# Designing a minibinder for a bacterial zinc-ribbon protein

The target is a bacterial Zn-ribbon-containing, possibly nucleic-acid-binding protein, or one domain of it.

Target sequence: MYAFEITINNSHVLKYDDFEHHIFAYLRFLQDNGQILPKDDHLPIIQGKTTKITVVCPEQDSLSTKYMNQYARQMHDKIVQGTGNLITHQLVGYDYDYPLPRFAPPNQSQFYVLRYGWSSPIIDGITHQGIPLYHLPMQDFDDRFIDELWSWYRQAQALYRLWLGSVPDTEAFALQQRQSVDSSHSQIGRKLCQQIEAVTSVPTYYFLANYRDWSKAADLNQKCPLTGQDWRIDSKISNYIDFKCDKSRLVSEFSQNCADNDI

Starting binder sequence: MKRYKIRVRAPKKFAKPLFWLLTSAQFDVELDGRTLVIRAEDEDRYEQFKILFNKFLSDFKKPDDRYLVVIEEGERRESFVV

Backbone model:
Amino acid sequence: MYAFEITINNSHVLKYDDFEHHIFAYLRFLQDNGQILPKDDHLPIIQGKTTKITVVCPEQDSLSTKYMNQYARQMHDKIVQGTGNLITHQLVGYDYDYPLPRFAPPNQSQFYVLRYGWSSPIIDGITHQGIPLYHLPMQDFDDRFIDELWSWYRQAQALYRLWLGSVPDTEAFALQQRQSVDSSHSQIGRKLCQQIEAVTSVPTYYFLANYRDWSKAADLNQKCPLTGQDWRIDSKISNYIDFKCDKSRLVSEFSQNCADNDI
Amino acid sequence: MKRYKIRVRAPKKFAKPLFWLLTSAQFDVELDGRTLVIRAEDEDRYEQFKILFNKFLSDFKKPDDRYLVVIEEGERRESFVV
């Protein structure tokens, strides 16, 4: 991934009252569109008339105006008009995973997976490389899709951290939400998968986490929780998923008990 | 060229989460029981592994958790517990 420094020179500091608000909105719209990686806070560094922001991007051209949706473009144009200067950026570094590809090329996936913990909420089902959201036909989604997608992803993150780092009572709730197909979290995620598939025409699967303690035999014999069918896949299809049901659009993994059997 | 083979025996709860963290960062990693085997092809990948592993420990390690780590590089072998 690519680290850029965005520079905004404001020639009209005393006349541009909404400058800071517009910068925060601009950064949020870029993040929601996948042009910059999510961060809780992109702190601008202000030095006189110059404002600098460091961001991390999926691709070398991620900050191009050609990828901007209407909201990011409108805010970009307001900042340029208000400051009297173009917004510029410079490559200043790389993430720890460079030069390895973490993001998929456009229009090459056989199927998508919606899954927390990867470089994008939407990933290539075979390679598990992230799909930059701006490579999707984002204008064809419902107006609320971007907000619902990122809300689901942030919920998945919170549930994951509750499980790994909290007291037993909250762990059980977090596990139920992440592992049960019937949970509110899973129902929202499955609806998002249906929306992605309807718009992109790419089969899109919901990933069910599996942190249960099953025997190896129980894992090998598990069935799709919606269809009751055997859903074990050949390892040649993917190294990242163990189960796939085309009818239900679910994918999953072996339980942790298979991992424990070799101690 | 300094190639590293790292074995990590994690607590049961954390073995798979650590495996997927490393896999998502495109490491050559295998999970067998509670044991991860990581292959780093050079010093830079080994340093990146240490950064990710130490961040994982900082975020999630409890005082009673024990990770057995064995690092092999050439004929050198080092082991420790964190």
């Amino acid at each position: 991934m690519y680290a850029f420094e965005i520079t905004i020179n404001n020639s009209h500091v005393l006349k541009y009252d909404d400058f800071e608000h517009h910068i925060f909105a601009y950064l949020r719209f870029l993040q929601d569109n996948g042009q910059i990686l999510p961060k809780d806070d992109h702190l601008p560094i202000i030095q006189g008339k110059t404002t600098k922001i460091t961001v991390v991007c999926p691709e070398q051209d991620s900050l191009s105006t050609k990828y901007m949706n209407q909201y990011a473009r409108q805010m970009h144009d307001k900042i340029v008009q208000g400051t009297g200067n173009l917004i510029t950026h410079q490559l200043v570094g790389y993430d720890y995973d460079y030069p390895l590809p973490r993001f998929a090329p456009p229009n090459q996936s056989q199927f998508y997976v919606l899954r927390y913990g990867w470089s994008s909420p939407i990933i290539d089902g075979i390679t598990h490389q992230g799909i930059p959201l701006y490579h999707l036909p984002m204008q064809d989604f419902d107006d609320r899709f971007i907000d619902e997608l990122w809300s689901w992803y942030r919920q998945a993150q919170a549930l994951y951290r509750l499980w790994l780092g909290s007291v037993p009572d909250t762990e059980a709730f977090a596990l139920q939400q992440r592992q049960s197909v019937d949970s509110s979290h899973s129902q929202i995620g499955r609806k998002l998968c249906q929306q992605i598939e309807a718009v992109t025409s790419v089969p899109t699967y919901y990933f069910l986490a599996n942190y249960r303690d099953w025997s190896k035999a129980a894992d090998l014999n598990q069935k799709c929780p919606l269809t009751g069918q055997d859903w074990r896949i050949d390892s040649k299809i993917s190294n990242y998923i163990d189960f796939k049901c085309d009818k239900s659009r679910l994918v999953s993994e072996f339980s942790q008990n298979c991992a424990d059997n070799d101690i | 060229m300094k190639r590293y083979k790292i074995r990590v025996r994690a607590p049961k709860k954390f073995a798979k989460p650590l495996f997927w963290l490393l896999t998502s960062a495109q490491f050559d990693v295998e999970l067998d029981g509670r044991t991860l085997v990581i292959r780093a092809e050079d010093e830079d990948r080994y340093e990146q592994f240490k950064i990710l592993f130490n961040k994982f420990l900082s975020d999630f390690k409890k005082p009673d958790d024990r990770y057995l780590v064995v690092i092999e590089e050439g004929e050198r072998r080092e082991s420790f517990v964190v």

All structures and outcomes here are model predictions, and none has been checked by experiment.

Design 1. Replacing binder Arg34 with Thr and Leu52 with Ile ranked better. Loop position 34 made no lasting contact with the target in either form, and Ile52, in helix 2, gave up the leucine's contact with target Tyr96. Further along that helix, binder Asp59 gained a salt bridge to target Arg161, which may have helped, although the replaced residues' own contacts did not explain the gain. This became the current lead.

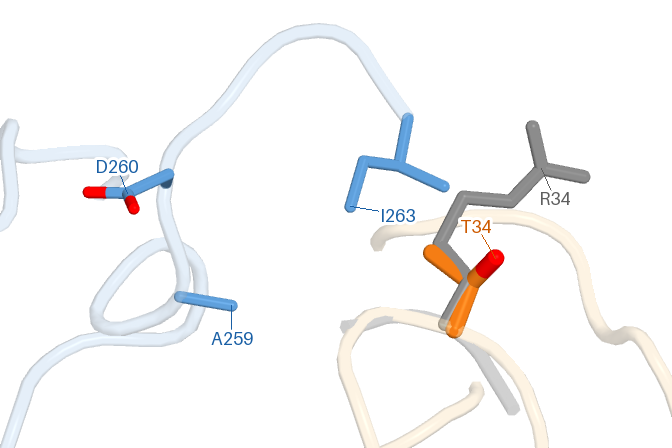
Arg34 to Thr near target Ala259, Asp260 and Ile263, with the old side chain in gray, the new one in orange and target residues in blue. Dashes in these pictures mark polar contacts in a single prediction; only those that persist from model to model count as bonds in the text.

Design 2. The combination of Lys16 to Arg, Ser24 to Phe, Gln26 to Leu and Ile51 to Tyr ranked far worse, and the binder could no longer be placed reliably. In helix 1, Lys16 had formed a salt bridge with target Glu253 and hydrogen bonds to the backbone of target Asn210 and Phe254. Arginine keeps the charge, but its broader tip may not have fitted. Leu26 also could not repeat the glutamine's hydrogen bond to the backbone of target Pro101, while positions 24 and 51 both gained bulk.

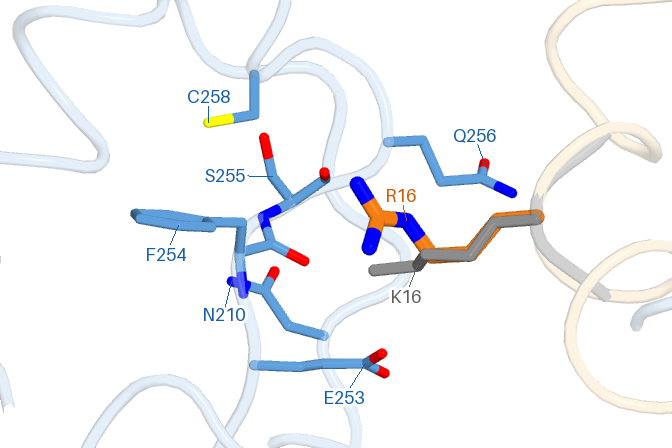
Lys16 to Arg, overlaid on the lead's pose, with target Asn210, Glu253 and Phe254.

Design 3. Pro17 to Tyr, Trp20 to Val, Thr23 to Phe and Gln26 to Phe were together predicted to be severely damaging, leaving no trustworthy binding mode. Pro17 had rested against target Trp163 and Leu164, Trp20 against target Trp118 and Tyr240, and Thr23 against that same tyrosine. The new rings may have crowded this face of the binder, and valine could not supply the hydrogen bond from Trp20 to target Glu253.

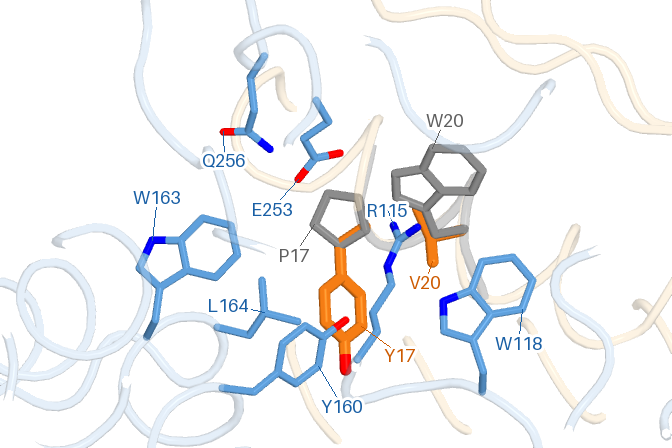
Pro17 to Tyr and Trp20 to Val, overlaid on the lead's pose, with target Trp118, Trp163, Leu164 and Glu253.

Design 4. With Lys16 to Gln, Pro17 to Ala, Gln48 to Arg and Phe60 to Tyr, the design ranked far worse and its placement was uncertain. A neutral residue at 16 could not form the salt bridge to target Glu253, a plausible cause. However, the other replacements also altered contacting residues: Pro17 at target Trp163, Gln48 at target Tyr96, and Phe60 against target Tyr160, Arg161 and Leu164.

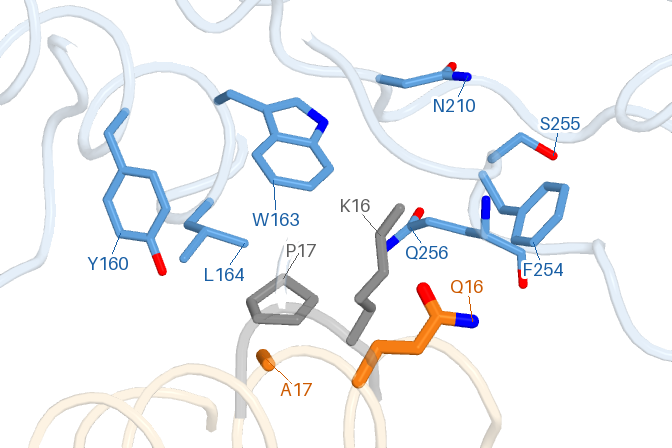
Lys16 to Gln and Pro17 to Ala, overlaid on the lead's pose, with target Trp163, Leu164, Asn210 and Phe254.

Design 5. Arg9 to Leu, Lys13 to Gln, Gln26 to Lys and Asp59 to Val were predicted to be highly damaging as a set, and no dependable complex emerged. They removed the charges behind the salt bridges from Lys13 to target Glu171 and from Asp59 to target Arg161. Lys26 also put a positive charge near target Arg102, whereas Arg9 had only grazed the target. Poorer charge matching was a likely explanation, and design 1 stayed the current lead.

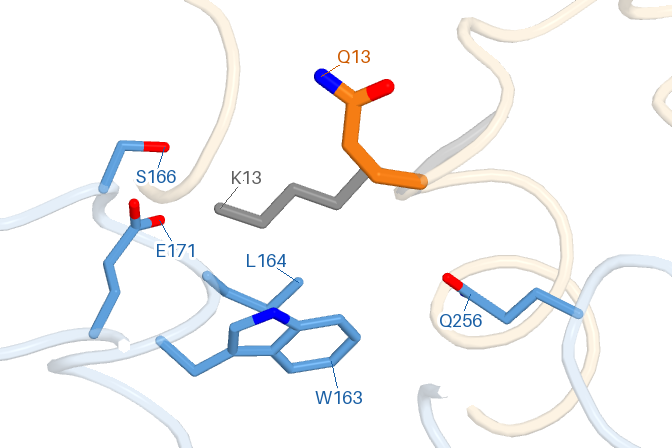
Lys13 to Gln, overlaid on the lead's pose, with target Trp163, Ser166 and Glu171.

Design 6. Trp20 to His, Ala25 to Gly, Thr34 back to Arg and Ile51 to Ala ranked better. His20 left target Trp118 and Tyr240 but kept the hydrogen bond to target Glu253 and added others to target Arg115 and His128. A compact ring that can both donate and accept hydrogen bonds seemed to suit these polar neighbors. Binder Thr23 also gained a hydrogen bond to target His128, and binder Lys12 reached target Gln256. Gly25 and Ala51 only brushed the target and Arg34 stayed clear of it, though no replacement was tested alone. This design became the current lead.

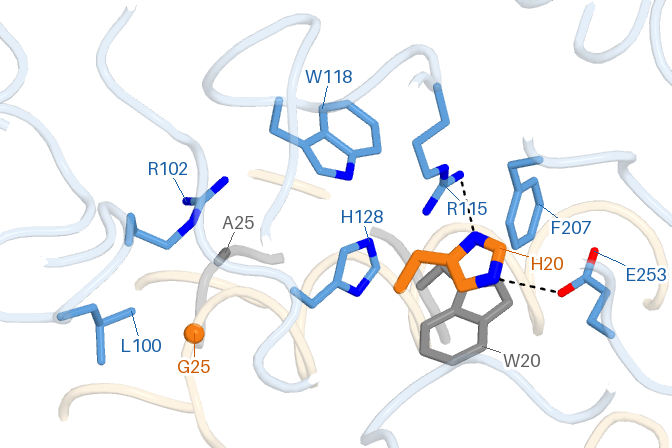
Trp20 to His and Ala25 to Gly, with target Leu100, Arg102, Arg115, His128 and Glu253.

Design 7. The pair Arg45 to Leu and Lys62 to Gln ranked far worse. Arg45 had been only marginally in contact with target Leu100, but the loop residue Lys62 had donated a hydrogen bond to the backbone of target Leu164, which the shorter glutamine did not keep. Binder His20 and Thr23 also lost contacts with target His128, so the effect appeared to spread across the interface.

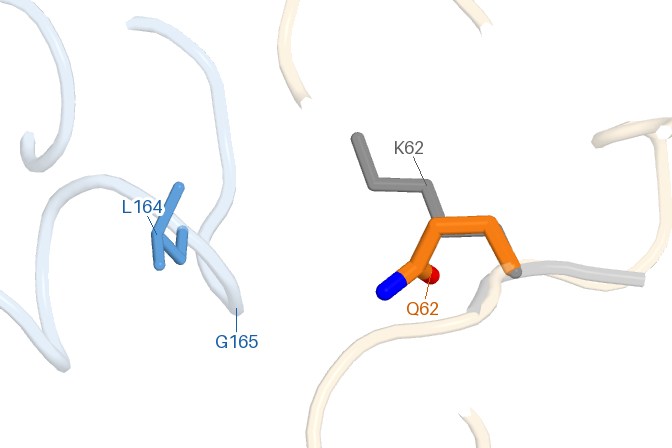
Lys62 to Gln, with the old binder overlaid on the new pose, beside target Leu164 and Gly165.

Design 8. Lys12 to Asn with Phe60 to Tyr was predicted to be strongly damaging. Asn12 made a backbone hydrogen bond to target Gln256 but lost the salt bridge to target Asp213. Tyr60 stayed against target Leu164 while losing target Tyr160, and binder Lys62 lost its hydrogen bond. The missing charge, the added hydroxyl or both could have been responsible.

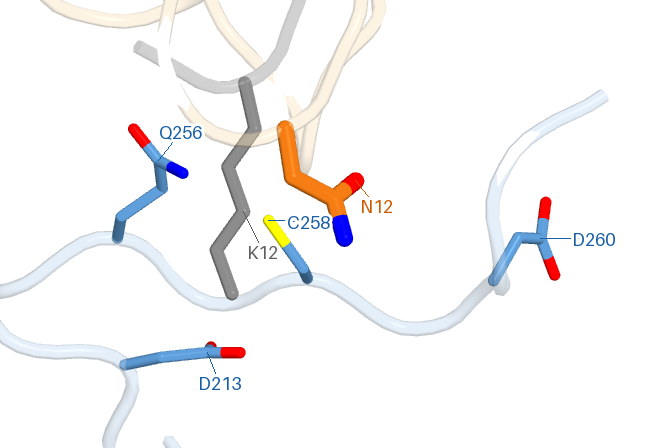
Lys12 to Asn, with target Asp213, Gln256 and Cys258.

Design 9. Changing Lys16 to Tyr, His20 to Val, Lys55 to Gly and Lys62 to Leu gave a design that ranked far worse, with no reliable position on the target. Both side chains that had bonded to target Glu253 were gone, as was the amine that had reached the backbone of target Leu164. Glycine also removed the side chain lying against target Tyr96 and may have loosened helix 2.

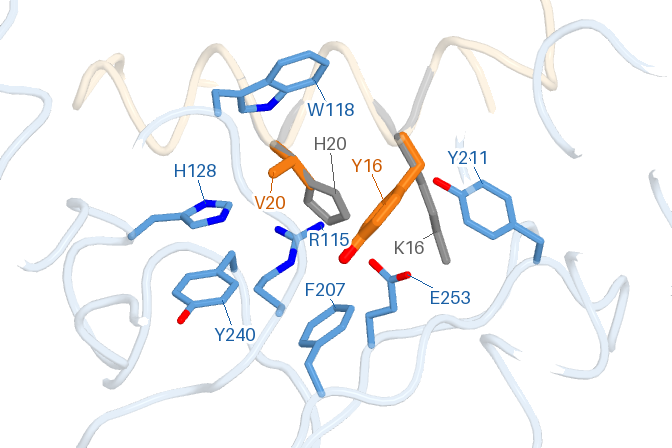
Lys16 to Tyr and His20 to Val, overlaid on the lead's pose, with target Arg115, His128, Tyr211 and Glu253.

Design 10. Thr23 to Gln, Gln26 to Glu, Asp32 to Thr and Val70 to Ala were predicted to be tolerated, ranking about level with the current lead. The binder shifted: Gln23 met target Tyr240 in place of His128 and Asn239, and Glu26 traded a hydrogen bond to the backbone of target Thr127 for contact with target Arg102. Thr32 settled against target Asn261, while position 70 remained out of contact. New contacts apparently offset the lost ones, and the replacements were not kept.

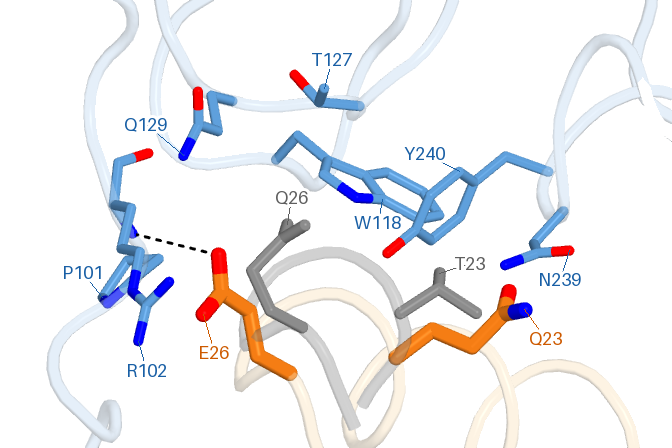
Gln26 to Glu and Thr23 to Gln, with target Arg102, Thr127, Asn239 and Tyr240.

Design 11. Arg7 to Gln, Ser24 to Met, Lys55 to Leu and Phe60 to Tyr ranked worse. Met24 spread across target Tyr116, Gly117 and Trp118 but gave up the serine's hydrogen bond to target Arg102. Leu55 added contact with target Asp97, Tyr60 again lost target Tyr160, and position 7 did not engage the target. The extra nonpolar contact apparently failed to make up for the losses.

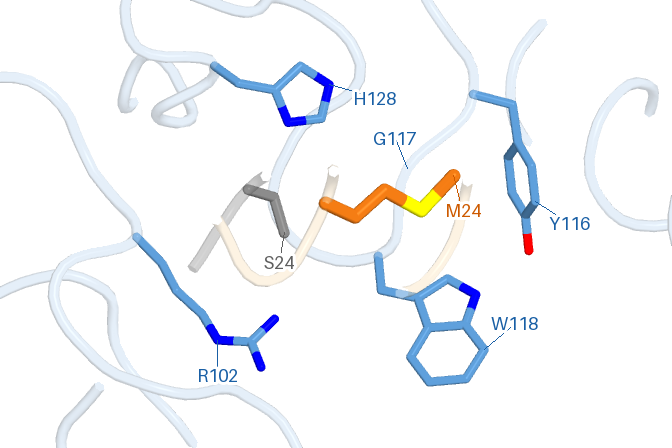
Ser24 to Met, with target Arg102, Tyr116, Trp118 and His128.

Design 12. Gly25 to Gln and Asp32 to Leu were jointly predicted to be damaging. Gln25 reached target Tyr98 and formed a hydrogen bond to target Arg102, while position 32 still only skimmed target Asn261. Yet binder Ser24 lost its own bond to that arginine, and Thr23 lost its bond to target His128. The longer side chain may have won contacts at its neighbors' expense.

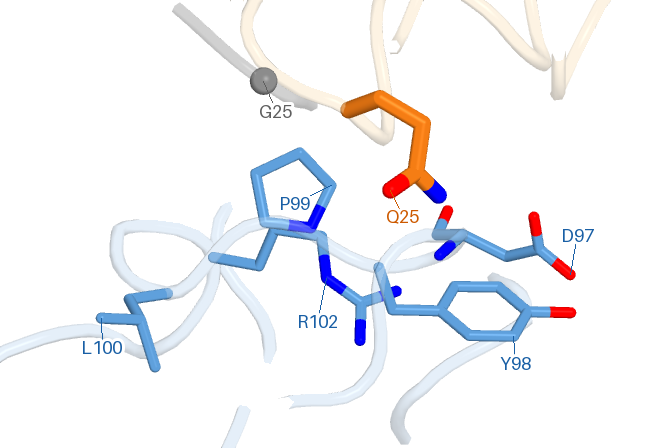
Gly25 to Gln, with target Tyr98, Leu100 and Arg102.

Design 13. The design carrying Arg7 to Lys and Arg45 to Tyr ranked worse. Position 7 remained away from the target, and position 45 merely exchanged a faint contact with target Leu100 for one with Arg102. These contacts explained little, though elsewhere binder Lys62 lost its hydrogen bond and Lys12 parted from target Gln256. Design 6 remained the current lead.

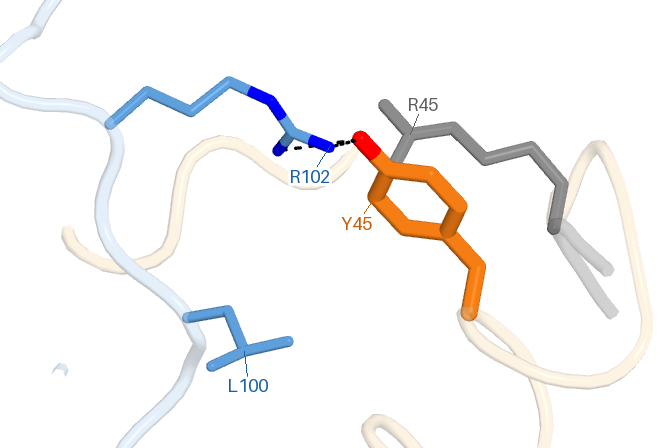
Arg45 to Tyr, with target Leu100 and Arg102.

Design 14. Phe14 to Leu, Gln48 to Asp, Ile52 to Val and Pro63 to Lys were predicted to be advantageous. Leu14 drew back from target Leu164, Asp48 kept target Leu100 but lost Pro99, and Val52 made only light contact with that same target loop. Position 63 stayed outside the interface. Smaller side chains may have let the binder sit more comfortably, but the contacts gave no clear reason. These replacements were kept.

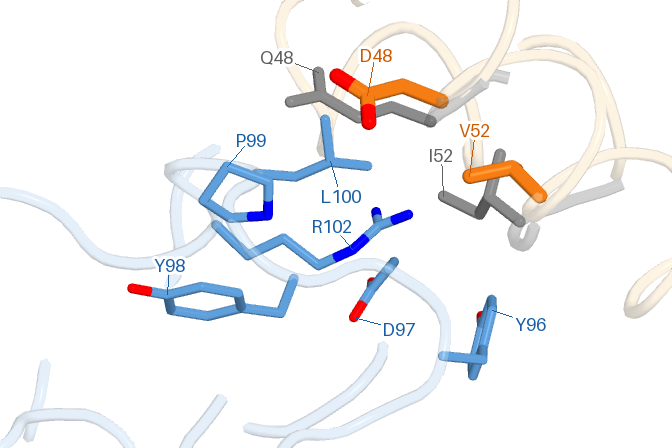
Ile52 to Val and Gln48 to Asp, with target Tyr96, Pro99, Leu100 and Arg102.

Design 14 was the best overall, ranking far better than the start, with a confidently predicted interface. Relative to the start, it carried Phe14 to Leu, Trp20 to His, Ala25 to Gly, Gln48 to Asp, Ile51 to Ala, Leu52 to Val and Pro63 to Lys.

Final binder sequence: MKRYKIRVRAPKKLAKPLFHLLTSGQFDVELDGRTLVIRAEDEDRYEDFKAVFNKFLSDFKKKDDRYLVVIEEGERRESFVV

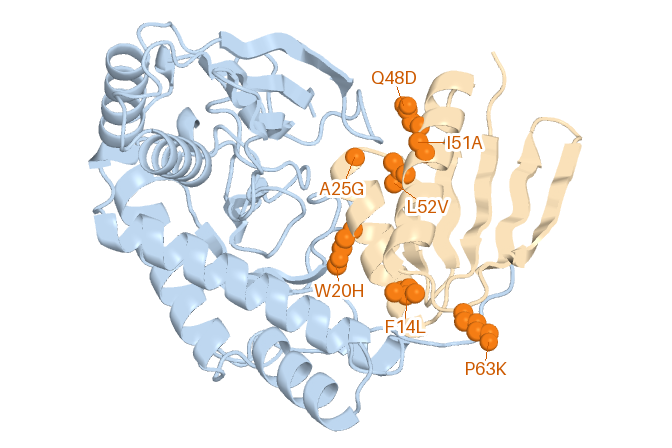
The whole final complex, with the target in pale blue, the binder in pale orange and side chains that differ from the start as orange spheres.

For this target, the predictions favored a largely polar face on binder helix 1. Lysines at 12, 13 and 16 paired with target Asp213, Glu171 and Glu253, and histidine at 20 linked target Arg115 and Glu253. Small hydroxyl side chains at 23 and 24 bonded to target His128 and Arg102. Beyond the helix, Gln26 and Lys62 bonded to the target backbone, although changes at 23 and 26 were tolerated in one combination. Nonpolar contact came from binder Pro17 at target Trp163, Leu21 and Phe60 at target Trp118, and Phe27 at target Leu100, with modest side chains preferred at 25, 48, 51 and 52.

The predictions argued against replacing the lysines at 12, 13, 16 and 62 or Arg45, adding bulk at 24 or 25, and putting tyrosine at 60. Because replacements always came in groups, the evidence was firmer for these broad patterns than for any single position.